Scientist: The starting design is an antibody Fv against DNA-directed RNA polymerase subunit omega from Candidatus Scalindua sp.

Target: MPYNMEELAKKAGGTFRFTTLLIRRARELANNAPILVDSDSNDPIEIALEEFASGKISLVDDEPKKIE

Starting design: VH: QVQLQESGPGLVKPSETLSLTCTVSGGLVIPFFVGNGWIRQPPGKGLEWIGSIFLPFLQIYNPSLKSRVTISVDTSKNQFSLKMNSMTAADTAVYYCARIQYFREDDPDDHDLIAIDYWGQGTLVTVSS VL: QSALTQPPSVSGAPGQRVAISCTGSSANIGSGEGVHWYQQLPRTAPKLLIYGSKNRPSGVPDRFSGSQSGTSASLVITGLQPEDEADYFCQSIDYSLEKIVFGTGTKVTVL

Predicted structure:
Amino acid sequence: MPYNMEELAKKAGGTFRFTTLLIRRARELANNAPILVDSDSNDPIEIALEEFASGKISLVDDEPKKIE
Amino acid sequence: QVQLQESGPGLVKPSETLSLTCTVSGGLVIPFFVGNGWIRQPPGKGLEWIGSIFLPFLQIYNPSLKSRVTISVDTSKNQFSLKMNSMTAADTAVYYCARIQYFREDDPDDHDLIAIDYWGQGTLVTVSS
Amino acid sequence: QSALTQPPSVSGAPGQRVAISCTGSSANIGSGEGVHWYQQLPRTAPKLLIYGSKNRPSGVPDRFSGSQSGTSASLVITGLQPEDEADYFCQSIDYSLEKIVFGTGTKVTVL
């Protein structure tokens, strides 16, 4: 993991909010949502992390709240 | 259904390290979208959250305990554990392991939620000289 | 705040209504993330009773209901039964302290 998790958590508004963001996005990716970054990973959690770190997703609800 | 069971010593000497293990059955210790946590309750008193691990890499600890607590997961055994250093008499409590679940809300005005959906039976840990 | 405030005890006769308040702050309950409630029967582990302030898990009777307003939440038990005699704890996330916080606990006594 090349990421500073503490810095990313602060950007998300804290570690609990960061957790929610990652879980929500990983669920979307596991249900075949389009990947928003050019990733070498098959792990939805790693992809979600790359998307947040690249500014492609945020906790502000740009995506549907409910997936399956 | 998911069941959690604590194991470890019931008696710990002051200054020593508490080591507890939680065995998960009826589900995976790190399935999609769950957390694993530890909560304690001194006899006759309220509940205190010790810490949790979400996803294999997001450990969150009660700030008052953070300097002496470690939570880890062993996916091969379907277990997670607590280590708490420098135990004192004030640490005497029933220790619960817990599963923490992400709940998705259908109402657009509601937020997604993180709640404790399963608790272990609890194990009493006494710190006595 | 390191704990959410609850009355130490409430009581009622069978069939009556009791209400338990849970008071926090803008950093926890007031953040809009919902309040959870746990029932702890004597000498047992807590169990989830209400999540997200108002939702009942499967198997929880509809005589238990919850609500939230501002920085406070409430658990209401209608049709009080002897088996409802237990300790009840509210719970929120405190985003300022970065911790899960529990209420001080309320003992419900059935007279």

How does it sit?

Colleague: Mostly against helices. Target F16 is surrounded by H:W49, H:I60, L:I93, L:Y95 and L:I100, while H:L55 and H:F57 cover a hydrophobic patch around L22 and I45. H:F33 and H:Y102 lie against I23 and R27, and H:D112 forms a salt bridge with R24. H: and L: mark the heavy and light chains, each numbered sequentially; unprefixed residues are the target's. All structures and outcomes here are model predictions, which experiments might not bear out.

Scientist: How would you characterise binding in the first trial, H:D106W/H:P108E/L:E98Q?

Colleague: It is predicted to be impaired. Neither new CDR-H3 residue holds a steady contact. L:Q98 keeps the glutamate's contacts with G14 and T15 and adds a hydrogen bond to the F16 backbone, so the contacts don't explain the decline.

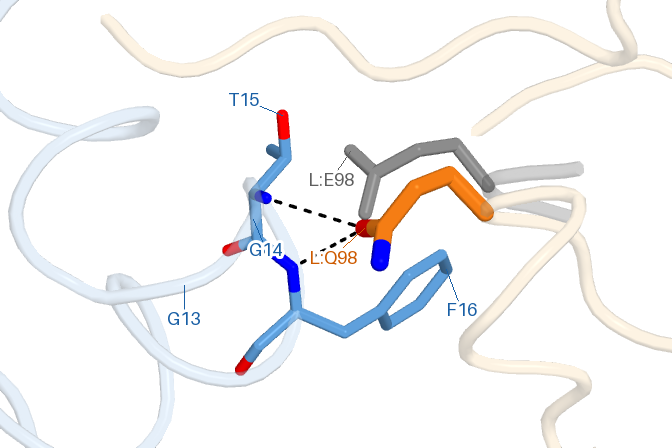
L:E98Q beside G13, G14, T15 and F16, with the old side chain gray, the new one orange and target residues blue. Throughout, dashed lines are the polar contacts of just the one model drawn; some don't hold up in repeat predictions, and the text doesn't count them.

Scientist: Does binding go down after H:F54Y/L:I93K?

Colleague: Yes, predicted binding falls. H:Y54 adds I23 to its T19 contact, but the pose shifts and H:L55 loses L22. L:K93 still meets F16, where burying a charge may be costly.

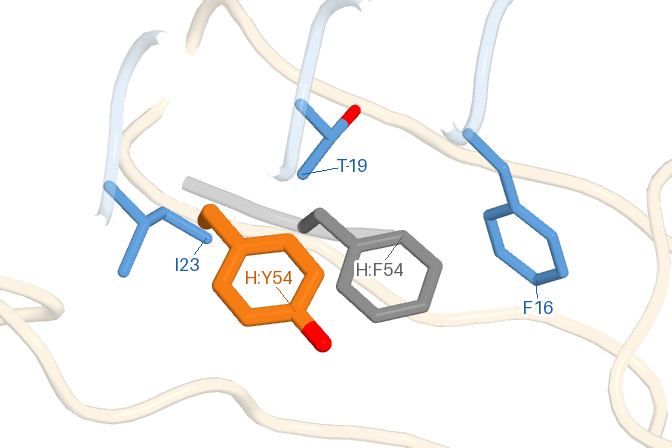
H:F54Y with target F16, T19 and I23.

Scientist: Does H:F32W/H:F33Y/H:D112A favour binding or disfavour it?

Colleague: Neither, the predictions suggest. In CDR-H1, H:W32 gains packing on P44 and I45, while H:Y33 keeps R27 but loses I23 and A26. H:A112 gives up the R24 salt bridge. Gains and losses may cancel.

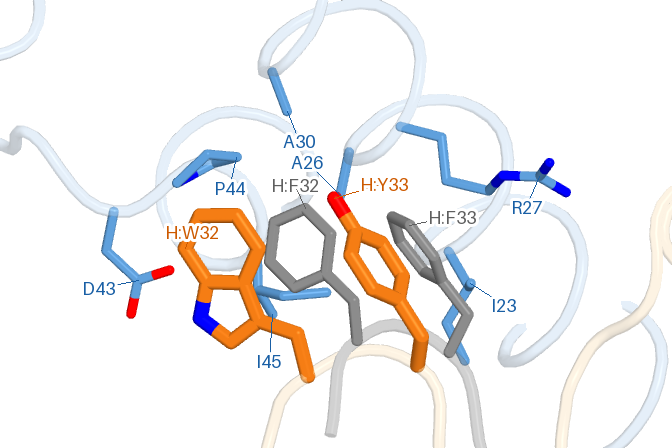
H:F33Y and H:F32W near I23, A26, R27, P44 and I45.

Scientist: Could H:F57W/H:H111Q/L:E98W weaken the interaction?

Colleague: Yes, it is expected to weaken greatly, and no reliable pose emerges. Tryptophan may be too bulky where H:F57 meets M5, L22 and I45, or where L:E98 bonds to T15, but there are no new contacts to check.

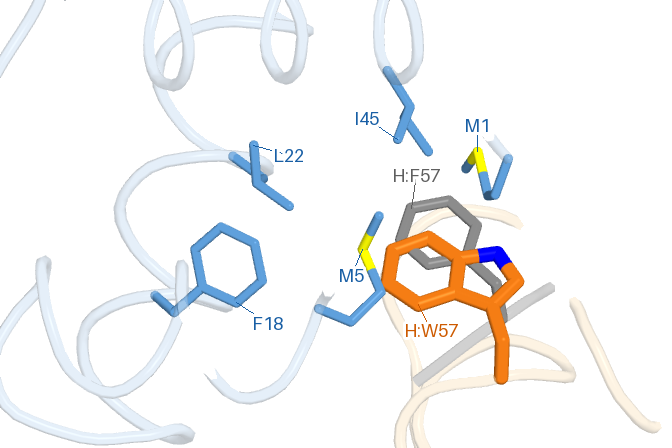
H:F57W with target M1, M5, F18, L22 and I45.

Scientist: Could H:Y102E/L:S31G give a tighter hold?

Colleague: No, the predicted hold stays similar. H:E102 keeps I23 and trades ring packing on R27 for a salt bridge, apparently an even exchange. L:G31, like the serine, only grazes R17.

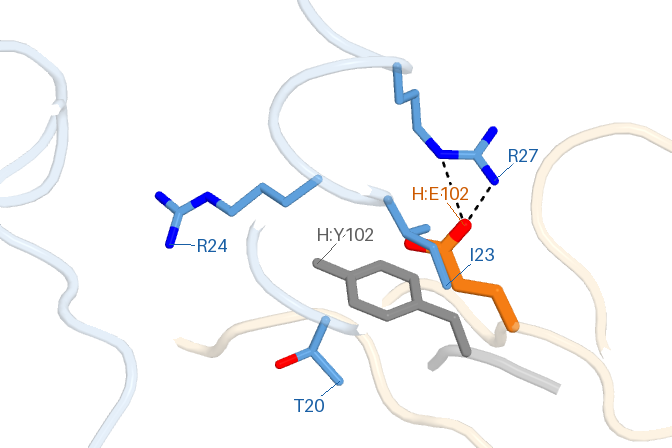
H:Y102E with target T20, I23, R24 and R27.

Scientist: What is your view of H:I60V/H:D110G, favourable or unfavourable?

Colleague: Predicted to be favourable, making this the best design so far. The smaller H:V60 retains T15 and F16. H:G110 loses a backbone hydrogen bond to K65, but H:D112 now packs against T20 and R24, and H:I114 against F16. Glycine may let CDR-H3 settle closer, though neither substitution is tested alone.

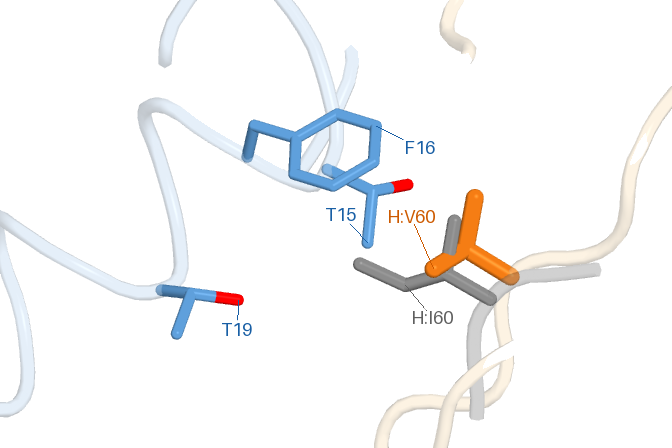
H:I60V with target T15, F16 and T19.

Scientist: Building on that, what is the outcome of H:F54L/H:F57V/L:S31G?

Colleague: Predicted binding is essentially unchanged, so these are left behind. H:L54 keeps F16 and T19, and L:G31 keeps a backbone hydrogen bond to R17. H:V57 loses L22 and I45, and H:F33 loses its packing, but H:F32 and H:V34 reach R27 and I23, perhaps compensating.

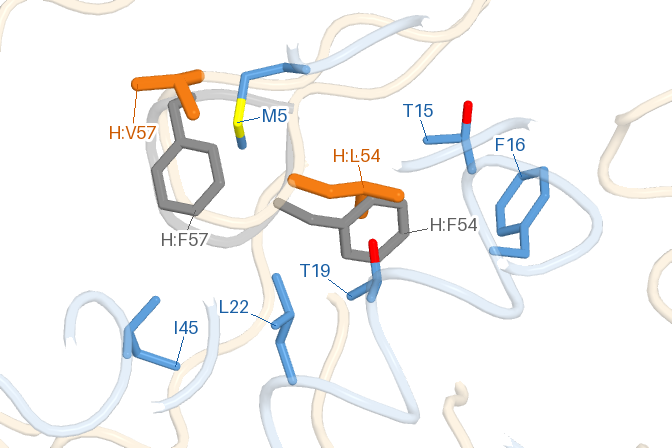
H:F54L and H:F57V near M5, F16, T19, L22 and I45.

Scientist: Does binding drop with H:F57I/L:Y95Q/L:I100H?

Colleague: Yes, in the prediction it drops. H:I57 keeps I45 and gains L49 but loses M5 and L22, and the shifted pose takes H:L55 off L22 and I23. L:Q95 loses F16, while the more polar L:H100 stays against it. Poorer hydrophobic cover is a plausible cause.

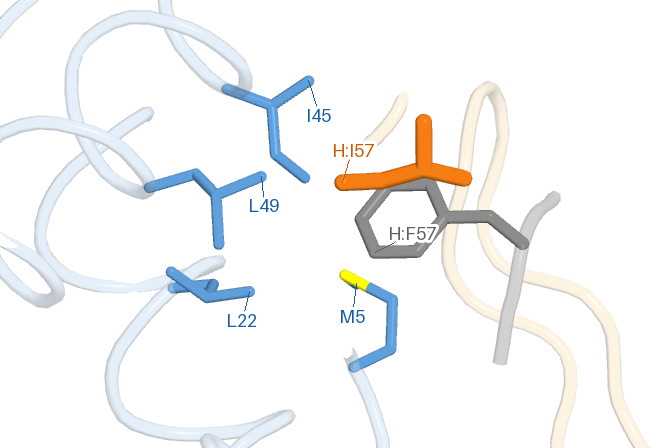
H:F57I with target M5, L22, I45 and L49.

Scientist: Does H:L55K/H:F57A/L:S31T help or hinder binding?

Colleague: It is predicted to hinder it. H:K55 trades packing on T19, L22, I23 and I45 for a salt bridge with D43. H:A57 makes no lasting contact, and L:T31 loses the R17 hydrogen bond. An ion pair seems poor payment for uncovering that patch.

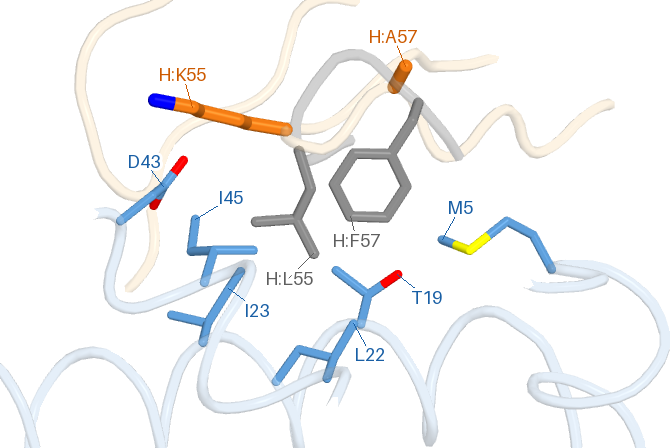
H:L55K and H:F57A near M5, L22, I23, D43 and I45.

Scientist: Could H:F33I/H:F54I weaken the interaction?

Colleague: Unlikely; it is expected to stay similar. H:I33 keeps only I23, but H:F32 takes over A26 and R27. H:I54 preserves the F16 and T19 contacts, so neither position seems to need a ring.

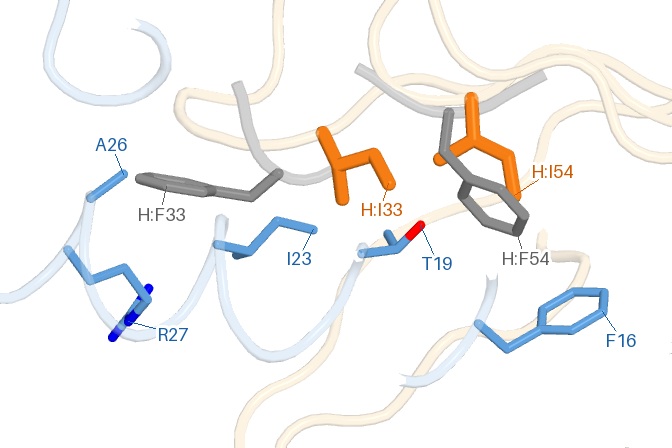
H:F33I and H:F54I with target F16, T19, I23, A26 and R27.

Scientist: Might H:Y102F/L:Y95G/L:E98Y tighten the hold?

Colleague: No, the modelled hold is far looser, with no dependable pose. The substitutions remove a hydroxyl from the ring beside R27, the ring against F16 and R17, and the carboxylate near T15. Their effects can't be separated.

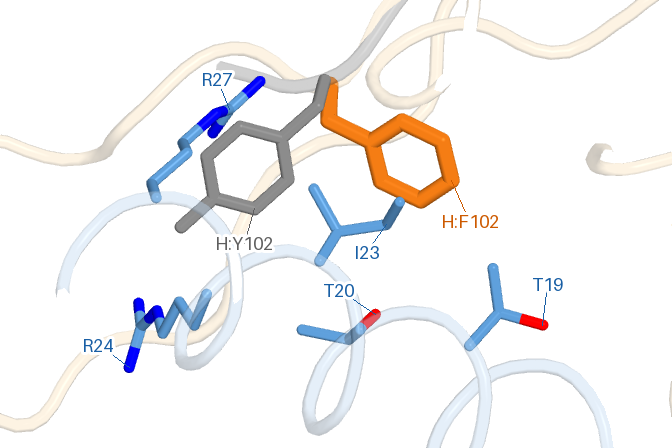
H:Y102F with target T19, T20, I23, R24 and R27.

Scientist: Tell me whether H:F33D/L:S96A/L:I100V favours or disfavours binding.

Colleague: It favours predicted binding and becomes the best design so far. H:D33 exchanges packing for a salt bridge with R27, while H:F32 picks up A26 and R27. L:V100 retains F16, and L:A96, like the serine, has no steady contact. Pairing the arginine's charge while a neighbouring ring covers it may help, though the credit belongs to the set.

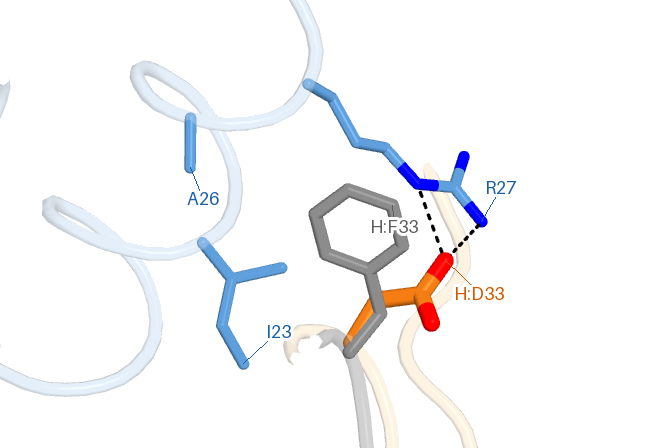
H:F33D with target I23, A26 and R27.

Scientist: From that design, how does H:F32W/H:P108Y/L:E98D affect binding?

Colleague: Predicted binding is impaired. H:W32 adds I23, H:Y108 stays off the target, and L:D98 adds a hydrogen bond to T15. However, L:Y95 loses F16. The shorter acid may pull CDR-L3 out of place, but that is conjecture.

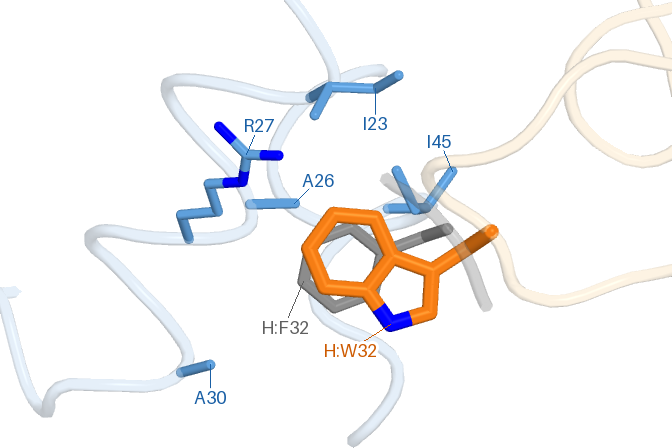
H:F32W with target I23, A26, R27, A30 and I45.

Scientist: Is binding lower after H:P108Y/H:D112L?

Colleague: Yes, it is computed to be lower. H:Y108 reaches P64, and H:L112 still packs against T20 and R24 but cannot form the R24 salt bridge. The pose moves and H:Y102 loses R27. The missing charge may contribute, although the earlier set containing H:D112A stays level.

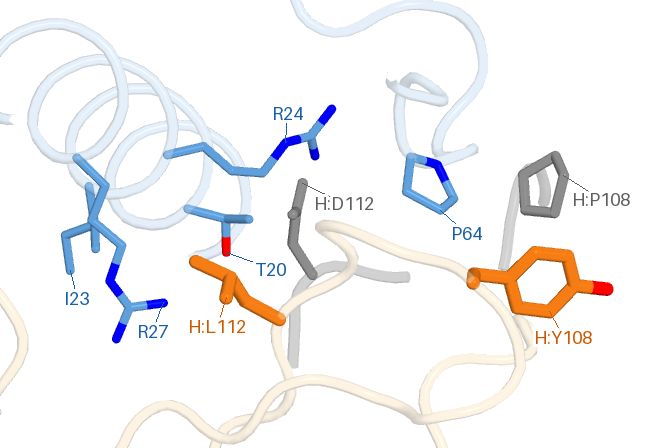
H:D112L and H:P108Y near T20, R24, R27 and P64.

Scientist: Is H:L55V/H:F57V good or bad for binding?

Colleague: Bad, by prediction. The pose shifts, H:V55 loses T19 and L22 and only brushes I45, and H:V57 loses M5, I45 and L49. Both remain hydrophobic, so reach probably matters. A set with H:F57V is tolerated while H:L55 remains, but shortening both seems too much.

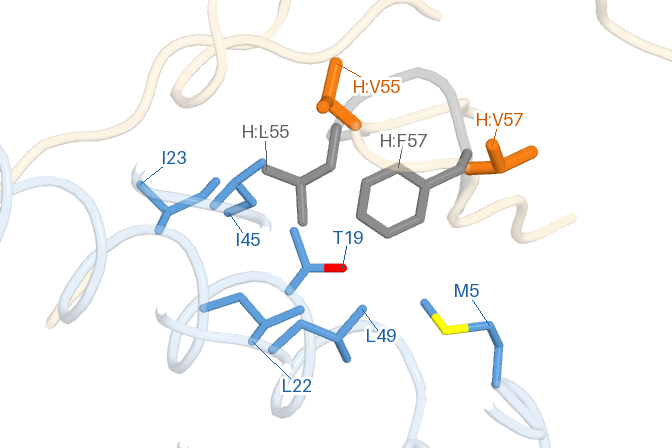
H:L55V and H:F57V near M5, T19, L22, I45 and L49.

Scientist: Could H:Y102F/L:I93D weaken the interaction?

Colleague: Yes, a large weakening is predicted. H:F102 keeps I23 and R27 and adds R24, but the salt bridge from H:D112 to R24 disappears. L:D93 puts a charge against the F16 ring, a likely penalty, although H:Y102F now features in both trials of its kind with steep losses.

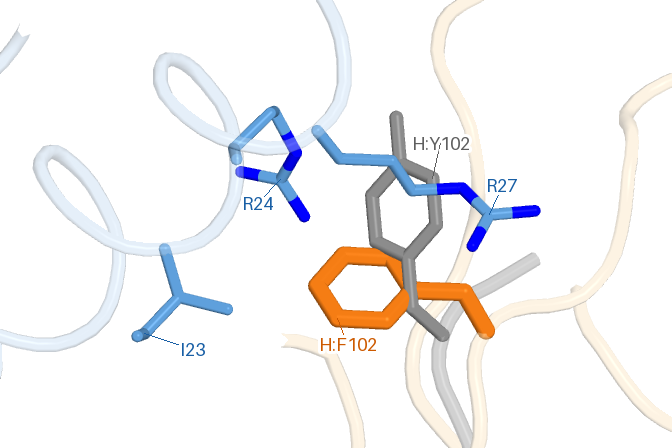
H:Y102F with target I23, R24 and R27, the old binder laid onto the new pose.

Scientist: Could H:D33Y/H:R104E/L:I93F strengthen the hold?

Colleague: No, the expected hold is much looser. H:Y33 loses the R27 salt bridge. H:E104 makes one instead and escapes the arginine's repulsion from R24, but gives up pairing with D62. L:F93 still touches F16 and may crowd it, though the contacts leave the size of the loss unexplained.

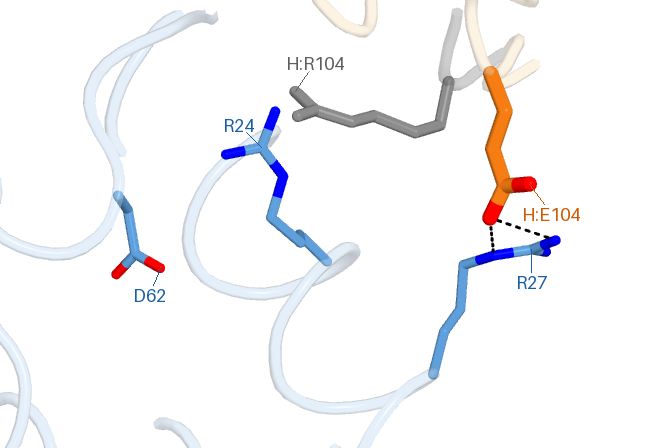
H:R104E with target R24, R27 and D62.

Scientist: Would you say H:F32W/H:F54L/H:P108Y favours or disfavours binding?

Colleague: It is predicted to favour binding, and all three are kept. The pose shifts, and H:W32 adds I23, A30 and P44 to A26, R27 and I45. H:L54 adds F16 to T19, H:Y108 has no steady contact, and H:D33 loses its salt bridge. Broader packing may explain the gain. The same H:F32W/H:P108Y pair fares worse with L:E98D in place of H:F54L, so its partners matter.

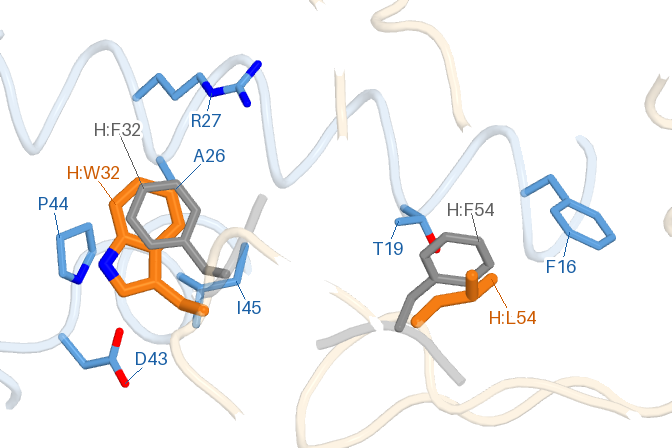
H:F32W and H:F54L near F16, T19, A26, R27, P44 and I45.

Scientist: Which design is best overall?

Colleague: That one, which is predicted to bind far better than the start, with a confidently modelled interface. It carries H:F32W/H:F33D/H:F54L/H:I60V/H:P108Y/H:D110G/L:S96A/L:I100V.

Final design: VH: QVQLQESGPGLVKPSETLSLTCTVSGGLVIPWDVGNGWIRQPPGKGLEWIGSILLPFLQVYNPSLKSRVTISVDTSKNQFSLKMNSMTAADTAVYYCARIQYFREDDYDGHDLIAIDYWGQGTLVTVSS VL: QSALTQPPSVSGAPGQRVAISCTGSSANIGSGEGVHWYQQLPRTAPKLLIYGSKNRPSGVPDRFSGSQSGTSASLVITGLQPEDEADYFCQSIDYALEKVVFGTGTKVTVL

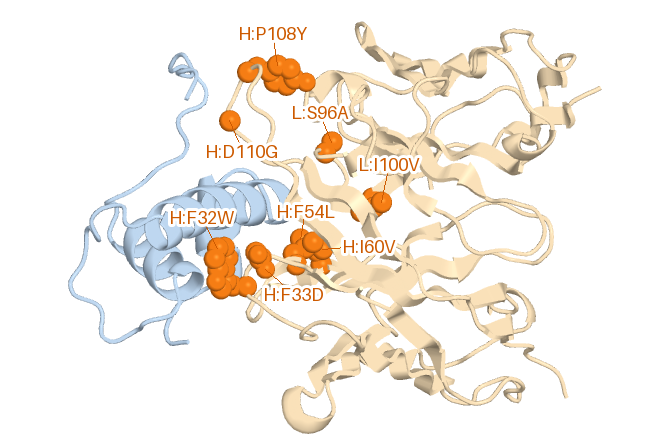
The whole final complex, with the target pale blue, the binder pale orange and side chains that differ from the start as orange spheres.

Scientist: So what does this target want from a binder?

Colleague: The predictions favour hydrophobic cover in three places. Around F16, that means H:W49 and L:Y95 with modest aliphatic side chains: H:L54, H:V60, H:I114, L:I93 and L:V100. The patch around L22 and I45 suits the reach of H:L55 and H:F57. The surface from I23 to A30, with P44, accommodates a broad ring, H:W32, while H:Y102 packs on I23.

Acids belong at the edges: in the final model H:D112 pairs with R27, L:E33 pairs with R17, and L:E98 hydrogen-bonds to T15. Extra salt bridges alone don't guarantee a gain.

The predictions argue against placing charge beside F16 or shortening H:L55 and H:F57 together. Every set that replaces L:I93, L:Y95 or L:E98, or includes H:Y102F, also fares worse. Since substitutions always come in groups, these preferences remain inferences.